Client: The target is tetracenomycin polyketide synthesis protein TcmI, from Thermomonosporaceae.

Target sequence: MSRTLIVAKMDRDNADEVKRIFAESDNSELPHLLGVRERRLYRFHDLYFHSIESDESLAAPLAEVRENPLWIDINSRLSGLISAYDPQTWRSPRDAMAEEFYLWRPSR

Starting binder: SRLERLKEELRELLDELLDAFYAAKRRIAEAGGGGAPSRDVEAAREIEELMEDLLFKYYPGGPVRPVEDPEEVRRDVERAREVLRKYA

In silico complex, binder last:
Amino acid sequence: MSRTLIVAKMDRDNADEVKRIFAESDNSELPHLLGVRERRLYRFHDLYFHSIESDESLAAPLAEVRENPLWIDINSRLSGLISAYDPQTWRSPRDAMAEEFYLWRPSR
Amino acid sequence: SRLERLKEELRELLDELLDAFYAAKRRIAEAGGGGAPSRDVEAAREIEELMEDLLFKYYPGGPVRPVEDPEEVRRDVERAREVLRKYA
Repeated sequence: MSRTLIVAKMDRDNADEVKRIFAESDNSELPHLLGVRERRLYRFHDLYFHSIESDESLAAPLAEVRENPLWIDINSRLSGLISAYDPQTWRSPRDAMAEEFYLWRPSR
Repeated sequence: SRLERLKEELRELLDELLDAFYAAKRRIAEAGGGGAPSRDVEAAREIEELMEDLLFKYYPGGPVRPVEDPEEVRRDVERAREVLRKYA
């Protein structure tokens, strides 16, 4: 089980459209192809947070679907609605991923 | 163009990395997980990490600037080739 948290900027008025785009995509085969089990989208002022829980790291599934029309379509539809948190420091996709630096769980 | 040729080479290397990743995972599964050779575990980890970097960089699912510097692409091609030489 893997968790990814993406941090970006989003005009707060874009939240309804972003929700619709993900709802439509999540009704397709794409989340199954990626192994996504849970998706949560959060808005705070002009910030966008996207939490993904998946079976495994997304690397191999993304490699498999990188040219799949469903993947290309959702990325195209999100274009212009979500933007880099800091365009001047953004050099790779990992710059949008939050680093987990603490995890607590109850034992057993 | 040089940029496009390098990107096409990288695309092909990503297919090879994916194949190598699944080969390592298969060997781990056949060994019963807990008895898997440390080489296969390290290969799966290192290949997966590299694939994630390259996929987000060249096939982003978010707001990422395209890579347009041929020298940057060439360095990424060499990264992929080195990992494949080590583990494939």

Consultant: Every structure and binding outcome here is a computer prediction, not a measurement.

Client: How does Y to E at binder position 59 stack up against the starting design?

Consultant: Behind it, as predicted. The tyrosine lies against target R66. Glutamate could in principle pair with that arginine, but the model finds no reliable pose, so charge seems a poor substitute for the ring.

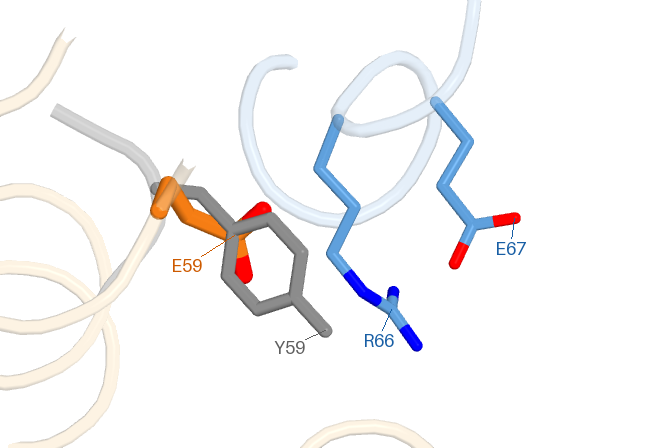
Y to E at position 59 near target R66 and E67, with the old side chain gray, the new one orange and target residues blue. Here and below, any dashes link polar atoms that lie close in one sampled model; a bond that most other predictions lack is treated as absent in the text.

Client: Should I expect E to R at position 48 to boost binding?

Consultant: No, expect a decline. The glutamate, on the binder's second helix, touches target S57. Arginine is longer and oppositely charged, but its placement is too uncertain to say which matters.

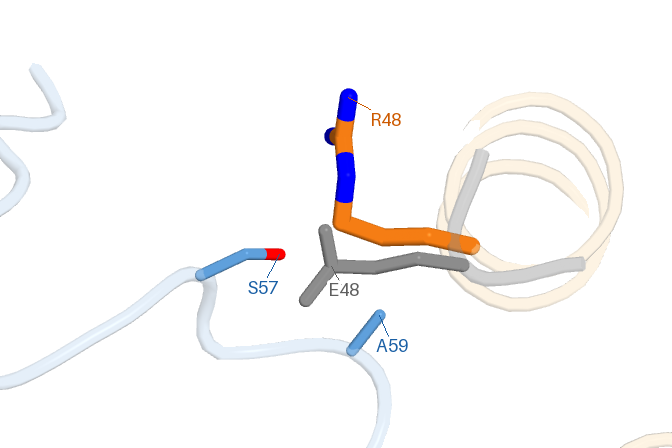
E to R at position 48, beside target S57 and A59.

Client: With M to H at position 51 and Y to F at 59, does the binder hold on more tightly?

Consultant: Seemingly not; its predicted grip loosens sharply. The methionine covers target A60, and histidine is more polar, while phenylalanine removes a hydroxyl near target R66. No dependable pose emerges, and either change could be responsible.

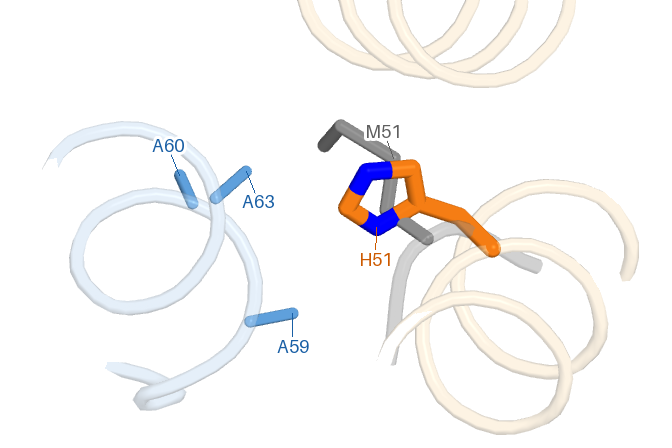
M to H at position 51, near target A59, A60 and A63.

Client: How does D to N at position 15 with L to V at 18 compare?

Consultant: Far ahead in predicted binding, so this candidate becomes the current lead. On the first helix, position 15 trades a salt bridge to target R66 for a hydrogen bond. Leucine touches target A60, A63 and E64, the smaller valine only E64. Binder L14 now reaches target R66, M51 reaches target A59, and K25 pairs with target E56. The helices may settle better, though neither change alone can take the credit.

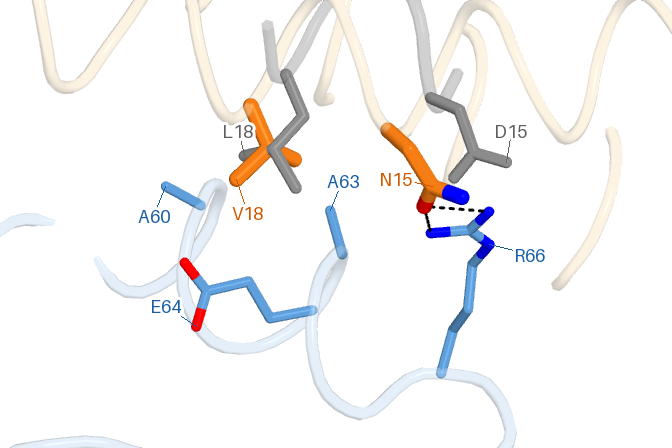
D to N at position 15 and L to V at 18, with target A60, A63, E64 and R66.

Client: Should L to R at position 55 improve binding?

Consultant: No, expect a steep decline, with no trustworthy pose. The leucine nestles among target L62, A63 and R66. Arginine would probably force a positive charge into a greasy patch beside another positive charge.

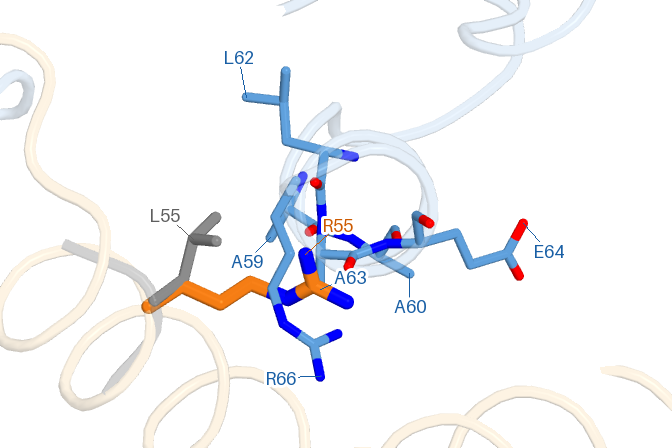
L to R at position 55, overlaid on the earlier pose, near target L62, A63 and R66.

Client: Does Y to N at position 59 tighten the hold?

Consultant: Seemingly not; the modelled hold is much weaker. In the current lead, this loop tyrosine hydrogen-bonds to target R66 and rests against both it and E67. Asparagine is likely too short to do the same, and the pose becomes uncertain.

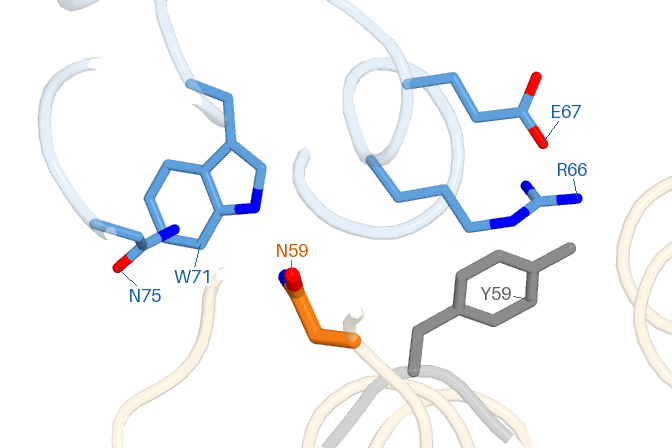
Y to N at position 59, near target R66 and E67.

Client: Where does N to I at position 15 with Y to Q at 22 rank?

Consultant: Far behind the current lead in the predictions. Isoleucine cannot make asparagine's side-chain hydrogen bond to target R66. Glutamine removes a ring that covers target A60 and E64 and hydrogen-bonds to the latter. Lacking a reliable pose, I cannot separate the effects.

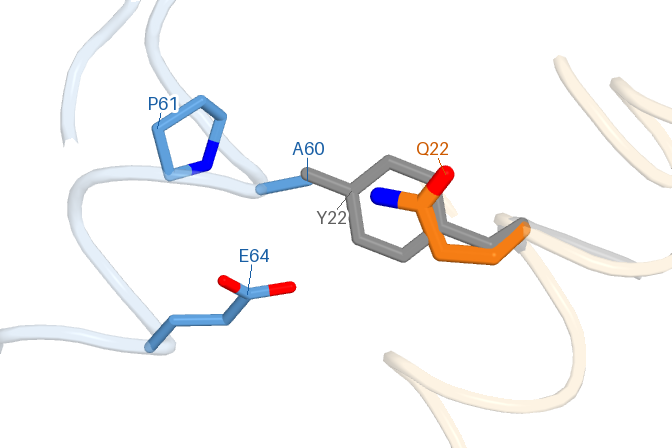
Y to Q at position 22, overlaid on the earlier pose, near target A60 and E64.

Client: Should I expect a boost from Y to K at position 22 with F to T at 56?

Consultant: No, expect a large drop. Lysine forms a salt bridge with target E64 but gives up A60. Threonine touches target R91 and hydrogen-bonds to S92, abandoning phenylalanine's contacts with P93, R94 and M97. The new polar links apparently cannot repay the lost ring contacts.

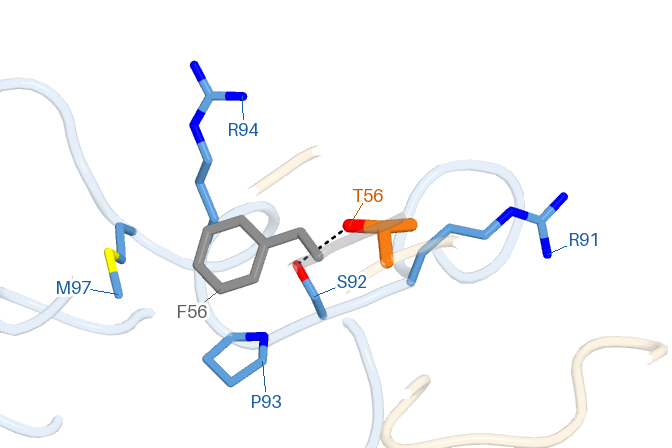
F to T at position 56, among target R91, S92, P93, R94 and M97.

Client: Does Y to F at position 22 with L to R at 55 grip better?

Consultant: Seemingly not; predicted binding falls heavily and the pose is unresolved. Phenylalanine lacks the hydroxyl that bonds to target E64. But this arginine is already very costly alone, so we learn little about position 22.

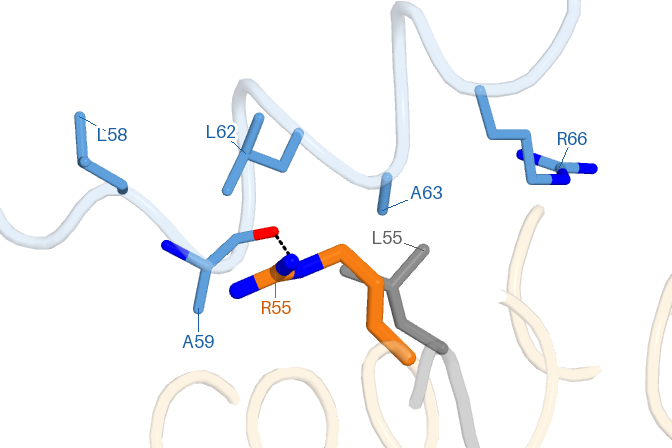
L to R at position 55, near target L62, A63 and R66.

Client: How does F to Y at position 56 with P to V at 60 stack up?

Consultant: Far behind, by prediction, with no convincing pose. Tyrosine adds a hydroxyl near the nonpolar target P93 and M97. Valine replaces a loop proline that grazes target W90 and P93. Burying the hydroxyl or loosening the loop could each be at fault.

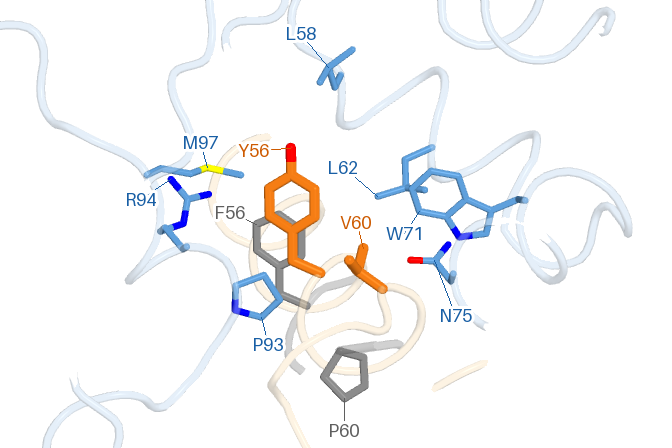
F to Y at position 56 and P to V at 60, near target W71, P93 and M97.

Client: Will V to L at position 18 with G to R at 35 boost binding?

Consultant: No, expect a marked decline. Leucine regains target A60 and A63, but binder M51 loses target A59 and A63, and binder K25 loses its salt bridge. That hints that the larger residue crowds its neighbors. Position 35 makes no lasting target contact either way, though replacing a loop glycine could affect the fold.

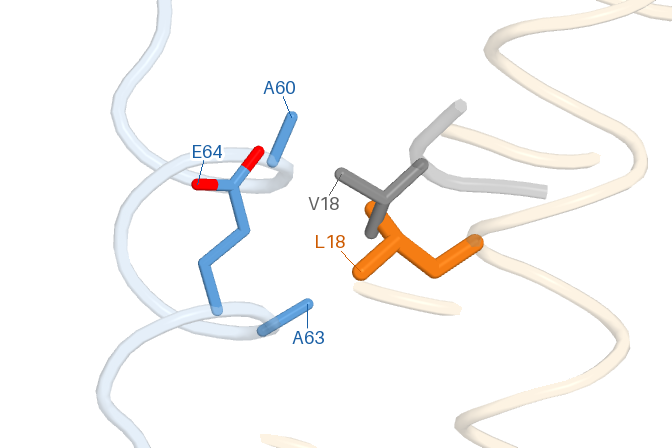
V to L at position 18, facing target A60, A63 and E64.

Client: Does R to P at position 65 make the binder hold tighter?

Consultant: Seemingly not; its predicted grip stays similar, and the current lead stands. Neither residue at this loop position keeps contact with the target, which may explain the tolerance.

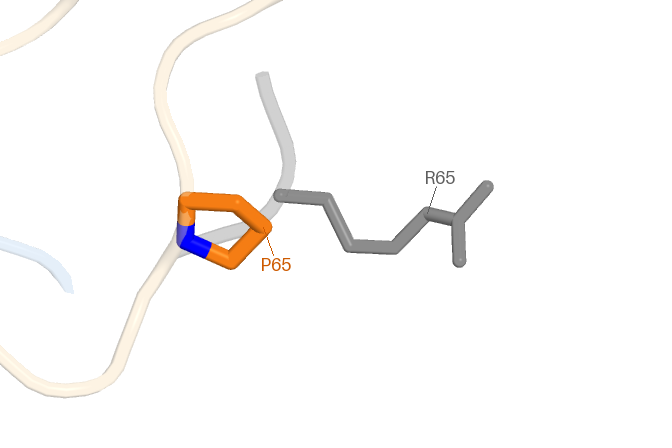
R to P at position 65, with no target residue close enough to draw.

Client: How does Y to N at position 22 with P to M at 60 compare?

Consultant: Roughly level in the model, so neither is kept. Asparagine lets go of target A60 and E64, while methionine reaches target W71, P93 and M97. The binder shifts, and its R11 and L14 leave target R66. New nonpolar contact may offset those losses, so Y22 appears dispensable in this pose.

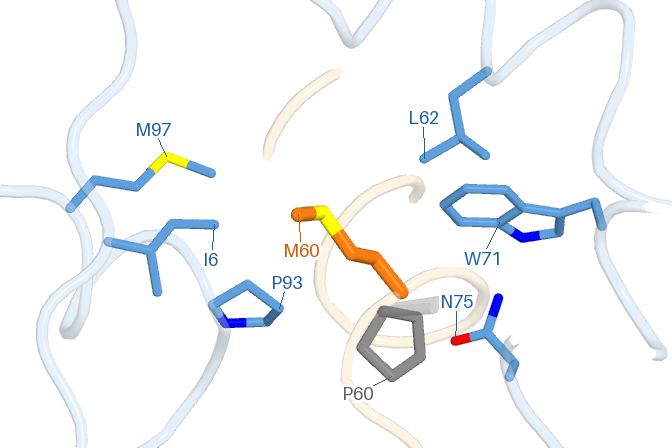
P to M at position 60, with the old binder overlaid on the new pose, near target W71, P93 and M97.

Client: Should F to W at position 56 strengthen binding?

Consultant: No, expect about the same, so phenylalanine stays. Tryptophan keeps target P93 and exchanges R94 and M97 for L62 and S92, seemingly an even trade in this setting.

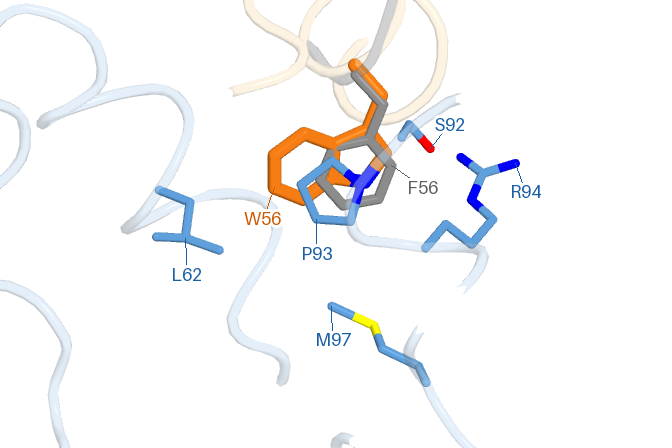
F to W at position 56, among target L62, S92, P93, R94 and M97.

Client: Does E to A at position 52 give a firmer hold?

Consultant: Seemingly not; the computed hold weakens greatly. Glutamate lies against target A59 and R94 and forms a salt bridge with the latter. Alanine merely brushes target P93, and binder F56 also loses target R94. The acid probably holds that arginine in place.

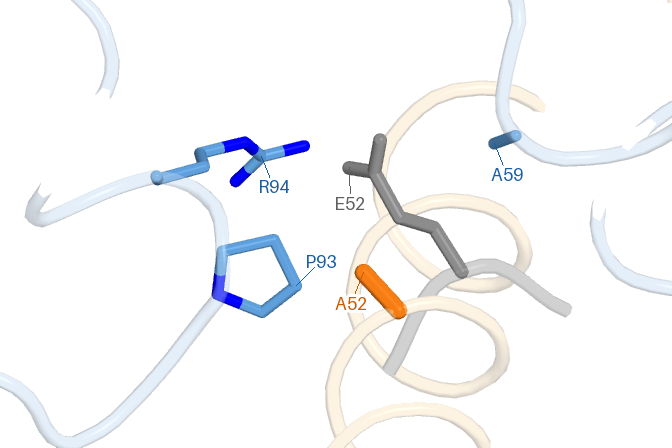
E to A at position 52, near target A59, P93 and R94.

Client: How does Y to H at position 59 fare against the current lead?

Consultant: Far behind in predicted binding, with no settled pose. Histidine is aromatic but smaller, and may not reproduce tyrosine's reach across target R66 and E67.

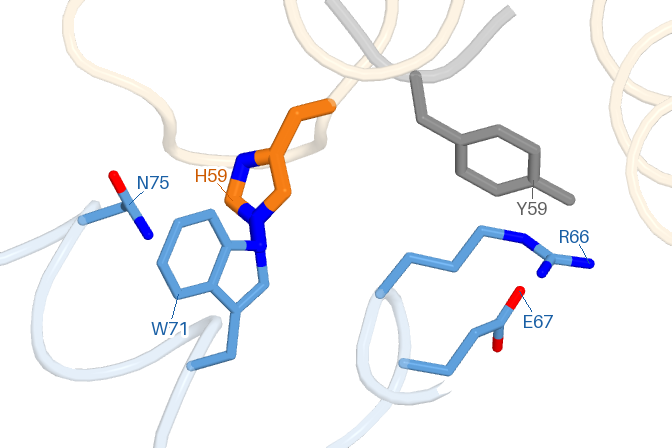
Y to H at position 59, near target R66 and E67.

Client: Should I expect G to Y at position 61 to boost binding?

Consultant: Yes, a boost is likely, and this candidate becomes the current lead. The loop glycine has no steady hold on the target, whereas tyrosine meets target W71, N75 and P93. Its broad ring probably covers surface that was going unused.

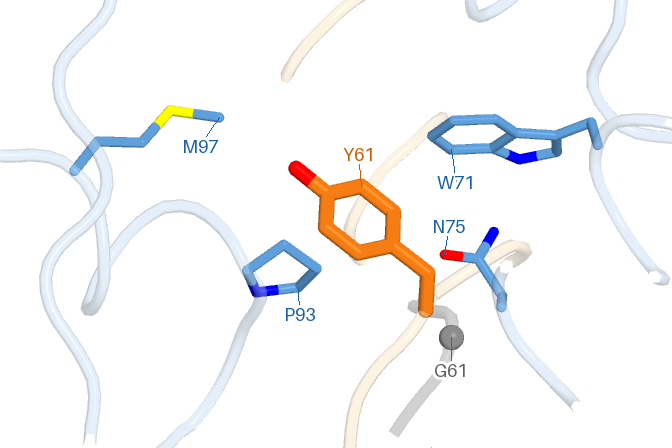
G to Y at position 61, near target W71, N75 and P93.

Client: With Y61 in place, does F to W at position 56 tighten the grip?

Consultant: Seemingly not; the predicted grip is now far looser, and the pose is unreliable. Binder F56 and Y61 both touch target P93, so the bulkier tryptophan may no longer have room. A change tolerated in one design can be costly in another.

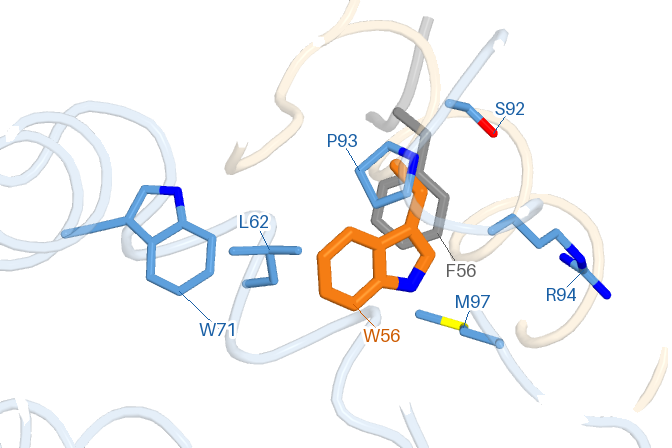
F to W at position 56, near target W71, P93 and M97.

Client: Which design is best overall?

Consultant: The one carrying D to N at position 15, L to V at 18 and G to Y at 61. It has a confidently modelled interface and is predicted to bind far better than the start.

Its sequence: SRLERLKEELRELLNELVDAFYAAKRRIAEAGGGGAPSRDVEAAREIEELMEDLLFKYYPYGPVRPVEDPEEVRRDVERAREVLRKYA

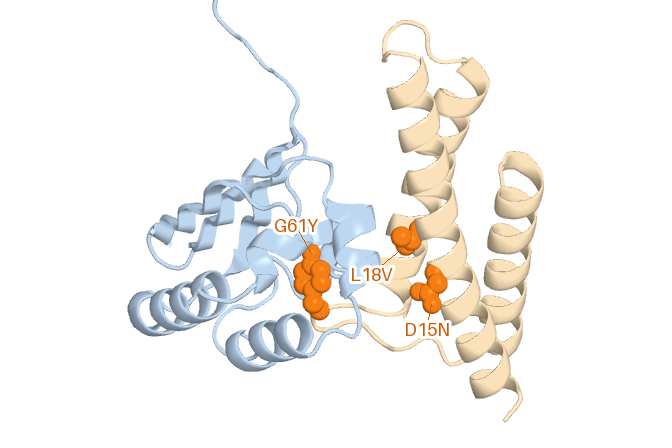
The final complex, with the target pale blue, the binder pale orange and side chains that differ from the start as orange spheres.

Client: What does this target want from a binder?

Consultant: Along the target stretch from A59 to E67, the predictions favor nonpolar L55, tyrosine at 59, and neutral N15 paired with compact V18. Binder M51 and Y22 also cover this face, though neither is changed alone. Around target P93, they favor phenylalanine at 56 and tyrosine at 61, the latter reaching target W71 and N75. Target R94 calls for an acid at 52, with binder D53 adding a second salt bridge.

They argue against arginine at 48 or 55, smaller polar residues at 59, trimming 52 to alanine, and tryptophan at 56 once Y61 is present.